# Side-chain swaps in a nanobody against an Acholeplasma CinA family protein

The surface covered by this nanobody lies at the C-terminal end of a CinA family protein from Acholeplasma, where the last helix runs beside a strand and close to the N-terminus. It offers a mixture of acidic, aromatic and aliphatic side chains. All structures and outcomes here were computed, and none was measured in a laboratory.

Target sequence: MKNIVEILIEKKLTLSCAESITGGNLIGTLIKIPNASLVIKESFVVYSDEAKHEILNIPLEVIEKNGVVSREVARFMAKNLHEKTHADIAISTTGYASGNFPHHAYVGIYYQGEIFLYHKDFNENQSREQNIEELVQYIITLLPEIIV

Starting nanobody: QVQLVESGGGLVQAGDSLRLSCAASGRTSGGRTTGWFRQALGKEREFVAVILGINGNTYYTDSVKGRFTISRDNAKNTVYLQMNSLKPEDTAVYYCARLRRGGPPLSPDPESYAYWGQGTQVTVSS

Here is the predicted structure of the unmutated complex.
């Protein structure tokens, strides 16, 4: 069975991540797979509102209007990540893994001029670490459904 | 673009086994996420099982766990549903379906699936 890196190599696709909630764990999981350097472009941990604005040029108005954990912020993160890196696939994550807000996340995936948007709720009984791990694995299941 | 054809249905007695096949043909690559759904008379189509394209992980609705097994043969572009310990309540038309491009792979919602087979009738008598 082919892993995601093998699929990307065969299709000659590159990938970048802009990670908030996942904090580097998405790209960190992917780089453990052999030959990941052939497909992975630069990625960014944008773990604050200011980082999303300064690194990815997300308008502060978008963050203020929609909230930092929102469908629209995930969309802008993925779009602007693609524009910045020119990766064929640009993935964004933003969400709340714990704390006083409902535990959920938005994922944006840019591919071929289209941005796919996903919303995932976490079971309130799961730890912060379990939520982040579950989100990373969920995103890995999304990629072949988009690129094949 | 892709055609899915189910086979293997029939009339059996409670406790029997059946194996359904879902053959894919047309312009497709192997290893795509494929699910089984069923529709009993007068009911809505319900999720039964799915096999994920990337890792082959399988997921089942609670009522079939331990009795049904989904599997695939990528060389034959075929997905199987092995149904053991059949019950009268398993009586339905069984459909295989391919996840919509970009669809969430663990969704039980039929609207997440784009390509459907014609269905095969399974009838379990007591």

Numbering runs sequentially along each chain and follows no antibody scheme. In the starting model, the binder's Thr33, Leu99 and Gly102 converged on Glu145 of the target helix. Arg101 in CDR3 formed a salt bridge with target Glu114 and a hydrogen bond to the backbone of target Ile146. Around them, the binder's Arg32, Ile54 and Pro105 rested against target Val148, Pro144 and Thr141, respectively. Each design made one swap in the incumbent, the best design up to that point.

## 1. Gly102Tyr

With Gly102Tyr in CDR3, predicted affinity was lower than for the starting nanobody. The glycine backbone had hydrogen-bonded to target Tyr118 and to the backbone of Glu145, linking strand and helix. So close an approach may leave little room for a ring, although the variant could not be placed reliably enough to show a clash.

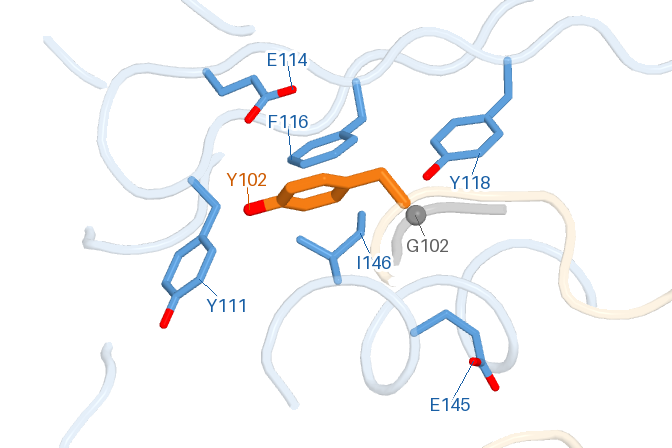
Gly102Tyr, with the old side chain gray, the new one orange and target residues, including Tyr118 and Glu145, blue. Dashes in these pictures mark polar contacts in a single prediction; the text goes by what most predictions agree on, which may be fewer bonds.

## 2. Leu99Arg

Leu99Arg, also in CDR3, ranked lower than the start. Leucine had lain against target Glu145, so an arginine might have been expected to pair with that acid. No dependable pose emerged, however, which suggests that a complementary charge could not replace the fit of the shorter side chain.

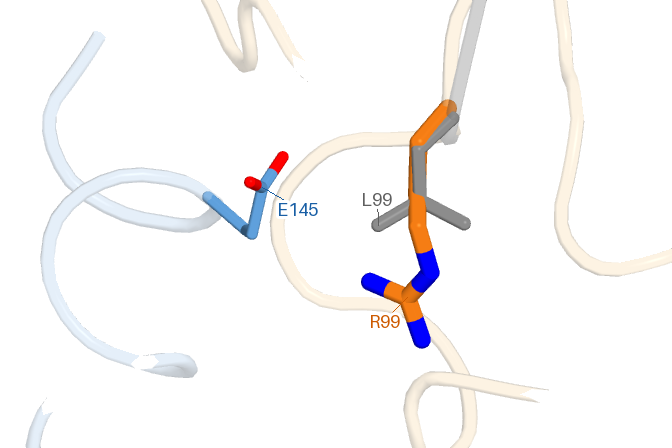
Leu99Arg beside target Glu145.

## 3. Ile54Trp

The modelled interface improved greatly with Ile54Trp in CDR2, and this design became the incumbent. Isoleucine had reached only target Pro144. Tryptophan kept that contact and extended to Asn3, Ile4 and Ile7 near the target's N-terminus. Its broad indole probably helped by covering a largely nonpolar patch that isoleucine was too small to span.

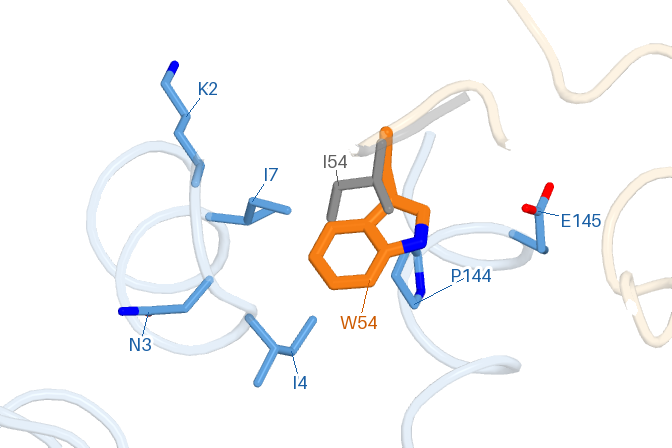
Ile54Trp among target residues including Asn3, Ile4, Ile7 and Pro144.

## 4. Gly102Ala

Gly102Ala ranked far lower than the new incumbent. The model no longer settled on a convincing complex, so the fate of the backbone bonds to target Tyr118 and Glu145 could not be read. Even a methyl group seemed too much, whether through crowding or by restricting a backbone shape available to glycine.

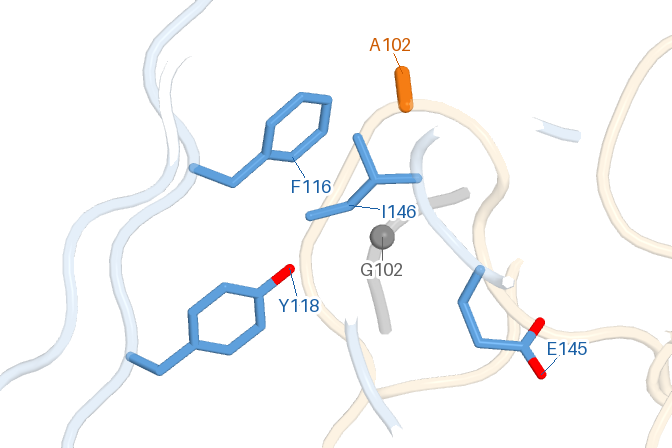
Gly102Ala with target Phe116, Tyr118, Glu145 and Ile146.

## 5. Leu99His

Predicted affinity was much lower after Leu99His. Where leucine had nestled against target Glu145, histidine gave no trustworthy arrangement to inspect. Taken with the arginine result, this suggested that the position favors nonpolar packing, despite having an acid for a neighbor.

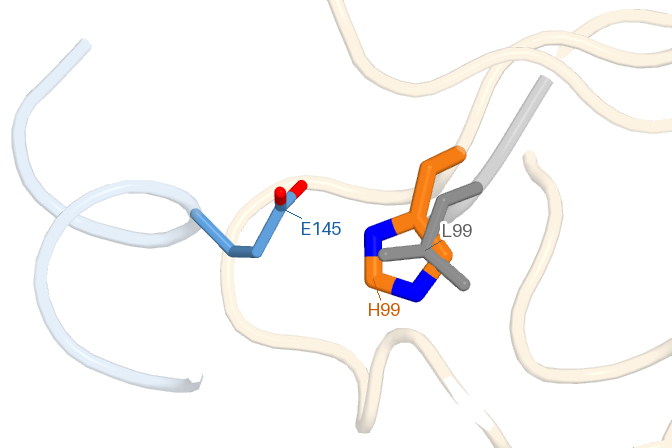
Leu99His next to target Glu145.

## 6. Leu106Val

The CDR3 swap Leu106Val made the modelled interface deteriorate. Leucine had only grazed target Thr141, and valine made no lasting contact with the target. The binder's Pro104 also lost its packing against target Tyr138, so the leucine may have mattered mainly by supporting the loop.

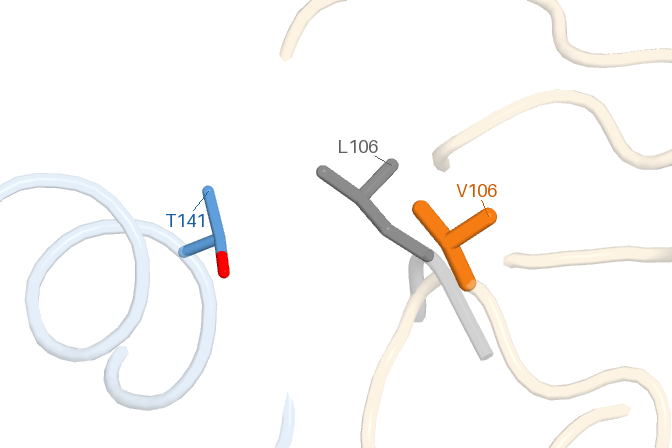
Leu106Val with target Thr141.

## 7. Thr33Val

Thr33Val in CDR1 gave a far lower predicted affinity. Threonine had hydrogen-bonded to target Glu145, whereas the valine design could not be positioned with confidence. Valine is nearly the same size but carries a methyl in place of the hydroxyl, making the loss of that bonding group the likely cause.

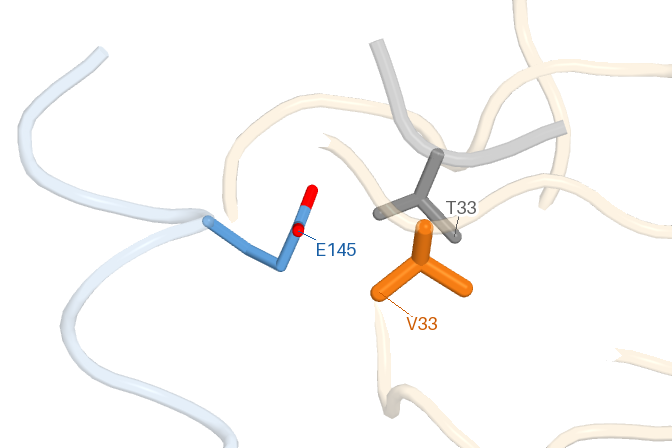
Thr33Val alongside target Glu145.

## 8. Pro104Asp

Pro104Asp in CDR3 ranked higher and was carried forward with Trp54 as the incumbent. Proline had leaned on target Tyr138. Aspartate kept that packing, added a hydrogen bond to the same tyrosine, and reached target Tyr118 and Leu142. A carboxylate is a natural acceptor for a tyrosine hydroxyl, and these gains apparently outweighed the lost contact between binder Pro105 and target Thr141.

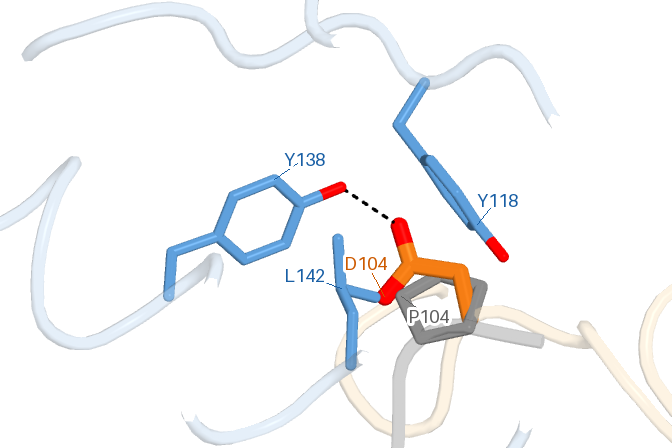
Pro104Asp among target Tyr118, Tyr138 and Leu142.

## 9. Gly103Tyr

The modelled interface deteriorated with Gly103Tyr in CDR3. Glycine had brushed target Tyr118 and Glu145, while tyrosine, for all its size, brushed only Glu145. Binder Pro105 regained target Thr141, hinting that the loop shifted to accommodate a ring that found little to rest on.

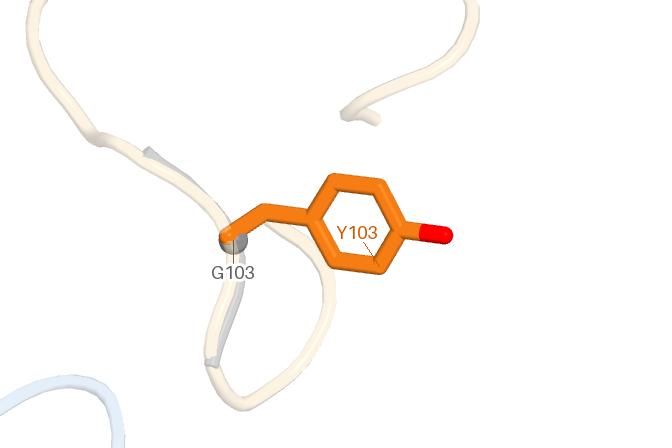
Gly103Tyr, with no target residue near enough to draw.

## 10. Glu111Ser

Glu111Ser, late in CDR3, left predicted affinity essentially unchanged, and the incumbent stayed. Neither side chain engaged the target consistently, which probably explains the tolerance. Elsewhere, binder Arg101 gained a hydrogen bond to target Gln112 and Trp54 lost touch with target Asn3, with no evident net effect.

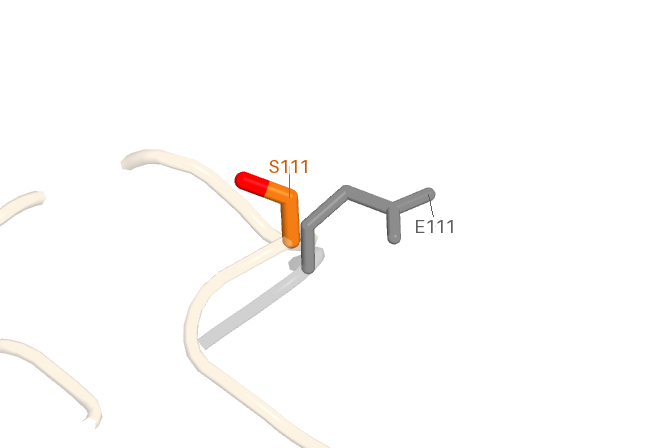
Glu111Ser, without any target residue in drawing range.

## 11. Asp104Phe

The design carrying Asp104Phe ranked lower. The ring lay against target Tyr138, Thr141 and Leu142, but gave up aspartate's hydrogen bond to Tyr138 and its contact with Tyr118. Binder Arg101 picked up target Tyr111 and Gln112, and Pro105 returned to target Thr141. The polar interaction at position 104 appeared to be worth more than these additions.

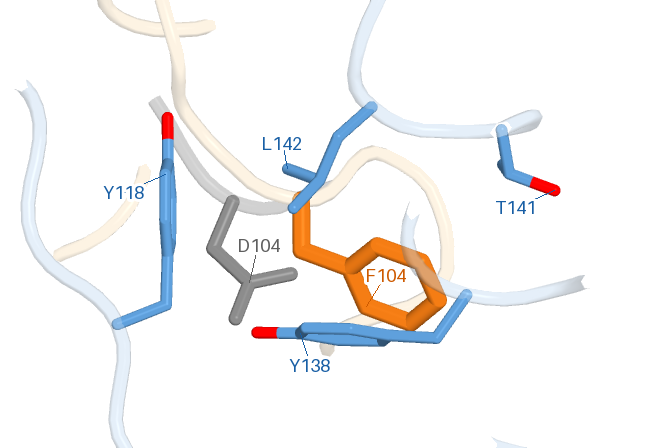
Asp104Phe with target Tyr118, Tyr138, Thr141 and Leu142.

## 12. Trp54Asp

Predicted affinity was lower with Trp54Asp. In the incumbent, the indole covered target Asn3, Ile140 and Pro144. Aspartate retained only Pro144 and brought a negative charge close to target Glu145, while binder Asp104 slipped off target Leu142. Lost packing and charge repulsion probably both contributed.

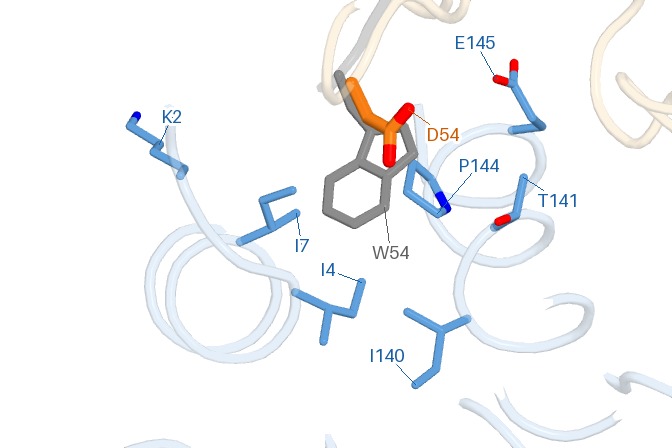
Trp54Asp with target residues including Ile140, Pro144 and Glu145.

## 13. Pro105Lys

Pro105Lys in CDR3 caused the modelled interface to deteriorate sharply. Proline by now sat against target Glu145, but the lysine variant yielded no reliable complex in which to look for a salt bridge. The proline ring may have supplied a compact surface and a backbone restraint that flexible lysine could not.

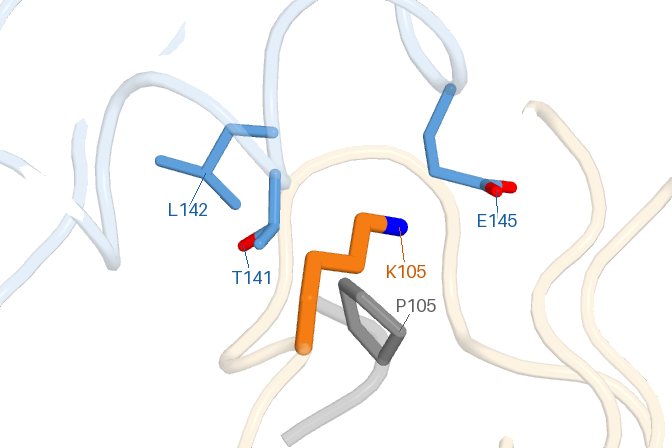
Pro105Lys near target Thr141, Leu142 and Glu145.

## 14. Gly103Pro

Gly103Pro ranked far lower than the incumbent. Of glycine's light contacts with target Tyr118 and Glu145, proline kept only the former, but the larger changes were in its neighbors. Binder Gly102 lost its backbone bond to target Glu145, Asp104 left target Leu142, and Arg101 traded its salt bridge with target Glu114 for contacts with Tyr111 and Gln112. Proline's constrained backbone probably distorted this whole stretch.

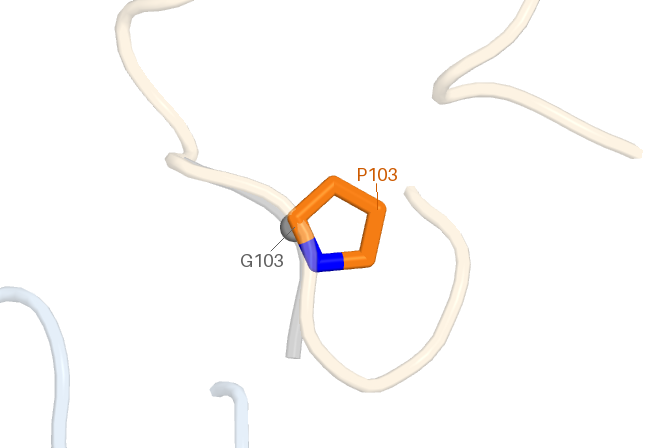
Gly103Pro, with no target residue close enough to appear.

## 15. Gly103Met

For Gly103Met, predicted affinity was lower. Methionine merely skimmed target Glu145 and lacked glycine's glancing contact with Tyr118. Binder Asp104 also lost target Tyr118, although Pro105 recovered target Thr141. With aromatic, cyclic and flexible replacements all behind glycine, this position seemed to serve mainly by letting its neighbors settle.

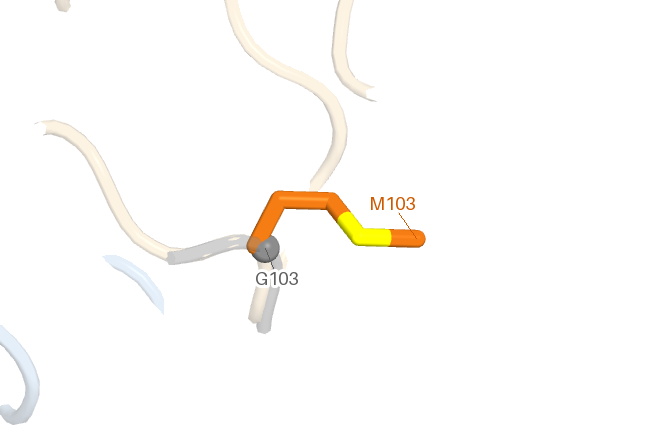
Gly103Met, with the target too distant to be drawn.

## 16. Asp104Met

The modelled interface deteriorated severely after Asp104Met. Methionine held on to target Tyr118 but lost Leu142 and Tyr138, hydrogen bond included. Farther away, binder Arg101 lost its salt bridge to target Glu114, and Trp54 parted from target Asn3. As with phenylalanine, a larger nonpolar side chain appeared a poor substitute for the short acceptor.

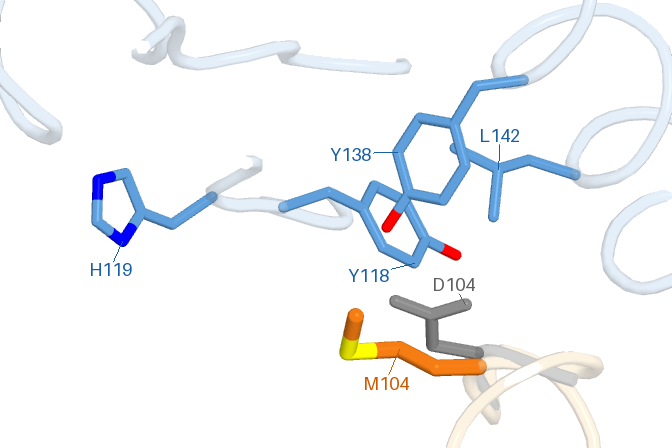
Asp104Met with target Tyr118, His119, Tyr138 and Leu142.

## 17. Gly102Ser

Gly102Ser ranked much lower. Serine lay against target Phe116 and made neither of glycine's backbone bonds to Tyr118 and Glu145. The salt bridge from binder Arg101 to target Glu114 disappeared too, as did the packing of Asp104 on target Leu142. Together with tyrosine and alanine, serine pointed to a close backbone fit that tolerates side chains poorly.

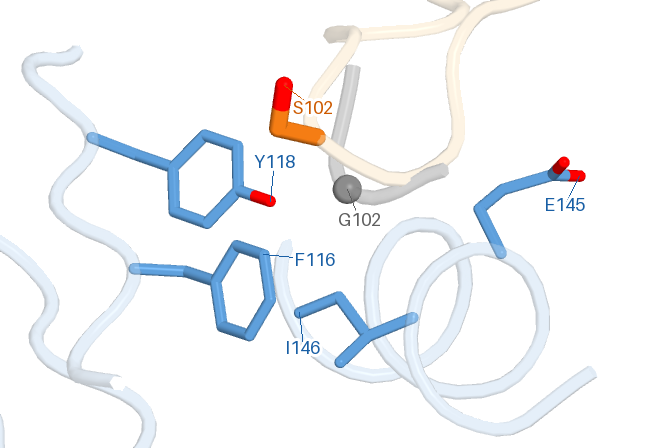
Gly102Ser among target Phe116, Tyr118, Glu145 and Ile146.

## 18. Thr33Ile

Thr33Ile resulted in lower predicted affinity. Isoleucine still touched target Glu145 but could not reproduce threonine's hydrogen bond. Binder Leu99 lost that glutamate, Arg101 lost its bond to target Ile146, and Trp54 left target Asn3. In return, the Trp54 backbone bonded to Glu145, while Arg101 and Pro105 met target Phe116 and Leu142, respectively. This rearrangement may explain why the cost was smaller than with valine, though the two swaps were made in different incumbents.

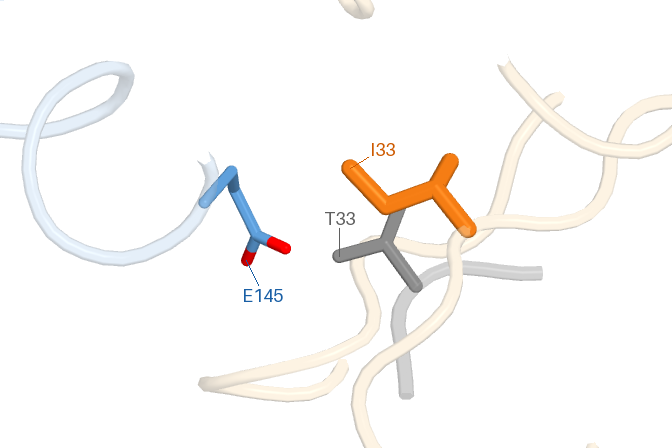
Thr33Ile beside target Glu145.

## The resulting nanobody

The best overall was design 8, carrying Ile54Trp/Pro104Asp. It ranked far higher than the start, although its interface was predicted with only moderate confidence.

Final nanobody: QVQLVESGGGLVQAGDSLRLSCAASGRTSGGRTTGWFRQALGKEREFVAVILGWNGNTYYTDSVKGRFTISRDNAKNTVYLQMNSLKPEDTAVYYCARLRRGGDPLSPDPESYAYWGQGTQVTVSS

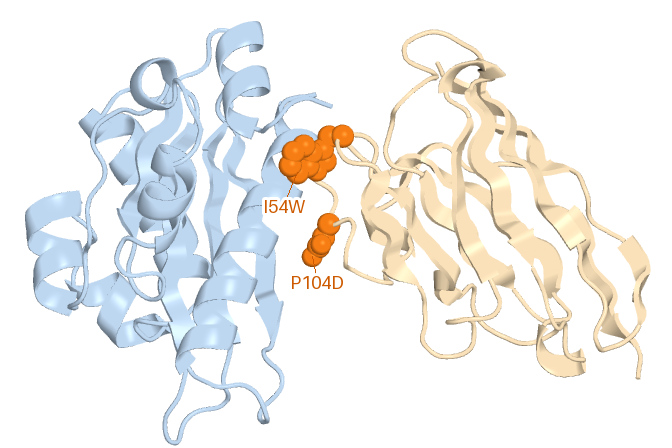
The whole final complex, with the target pale blue, the binder pale orange and the side chains of Ile54Trp/Pro104Asp as orange spheres.

## What this target wants from a binder

The predictions favor a binder built around target Glu145, with a hydroxyl at binder position 33, leucine at 99 and proline at 105. They also favor glycines at 102 and 103, the first bonding through its backbone to target Tyr118 and Glu145, the second probably letting the loop adopt that shape. Binder Arg101 ties this segment to target Glu114, Ile146 and Val148, while Arg32 and Asn55 touch target Val148 and Met1, respectively. Those binder residues were never swapped, so their value is inferred from contacts alone.

On either side of this core, the preferred chemistry differs. Binder position 54 did best with a large aromatic over target Asn3, Ile140 and Pro144. Position 104 did best with a short, polar aspartate that could hydrogen-bond to target Tyr138 while touching Tyr118 and Leu142.

The models argue against replacing either glycine, removing the hydroxyl at 33, shortening Leu106, placing an acid at 54 or putting a large nonpolar residue at 104. They gave no reward for offering Glu145 a basic partner from position 99 or 105, where the original nonpolar side chains ranked higher in every comparison.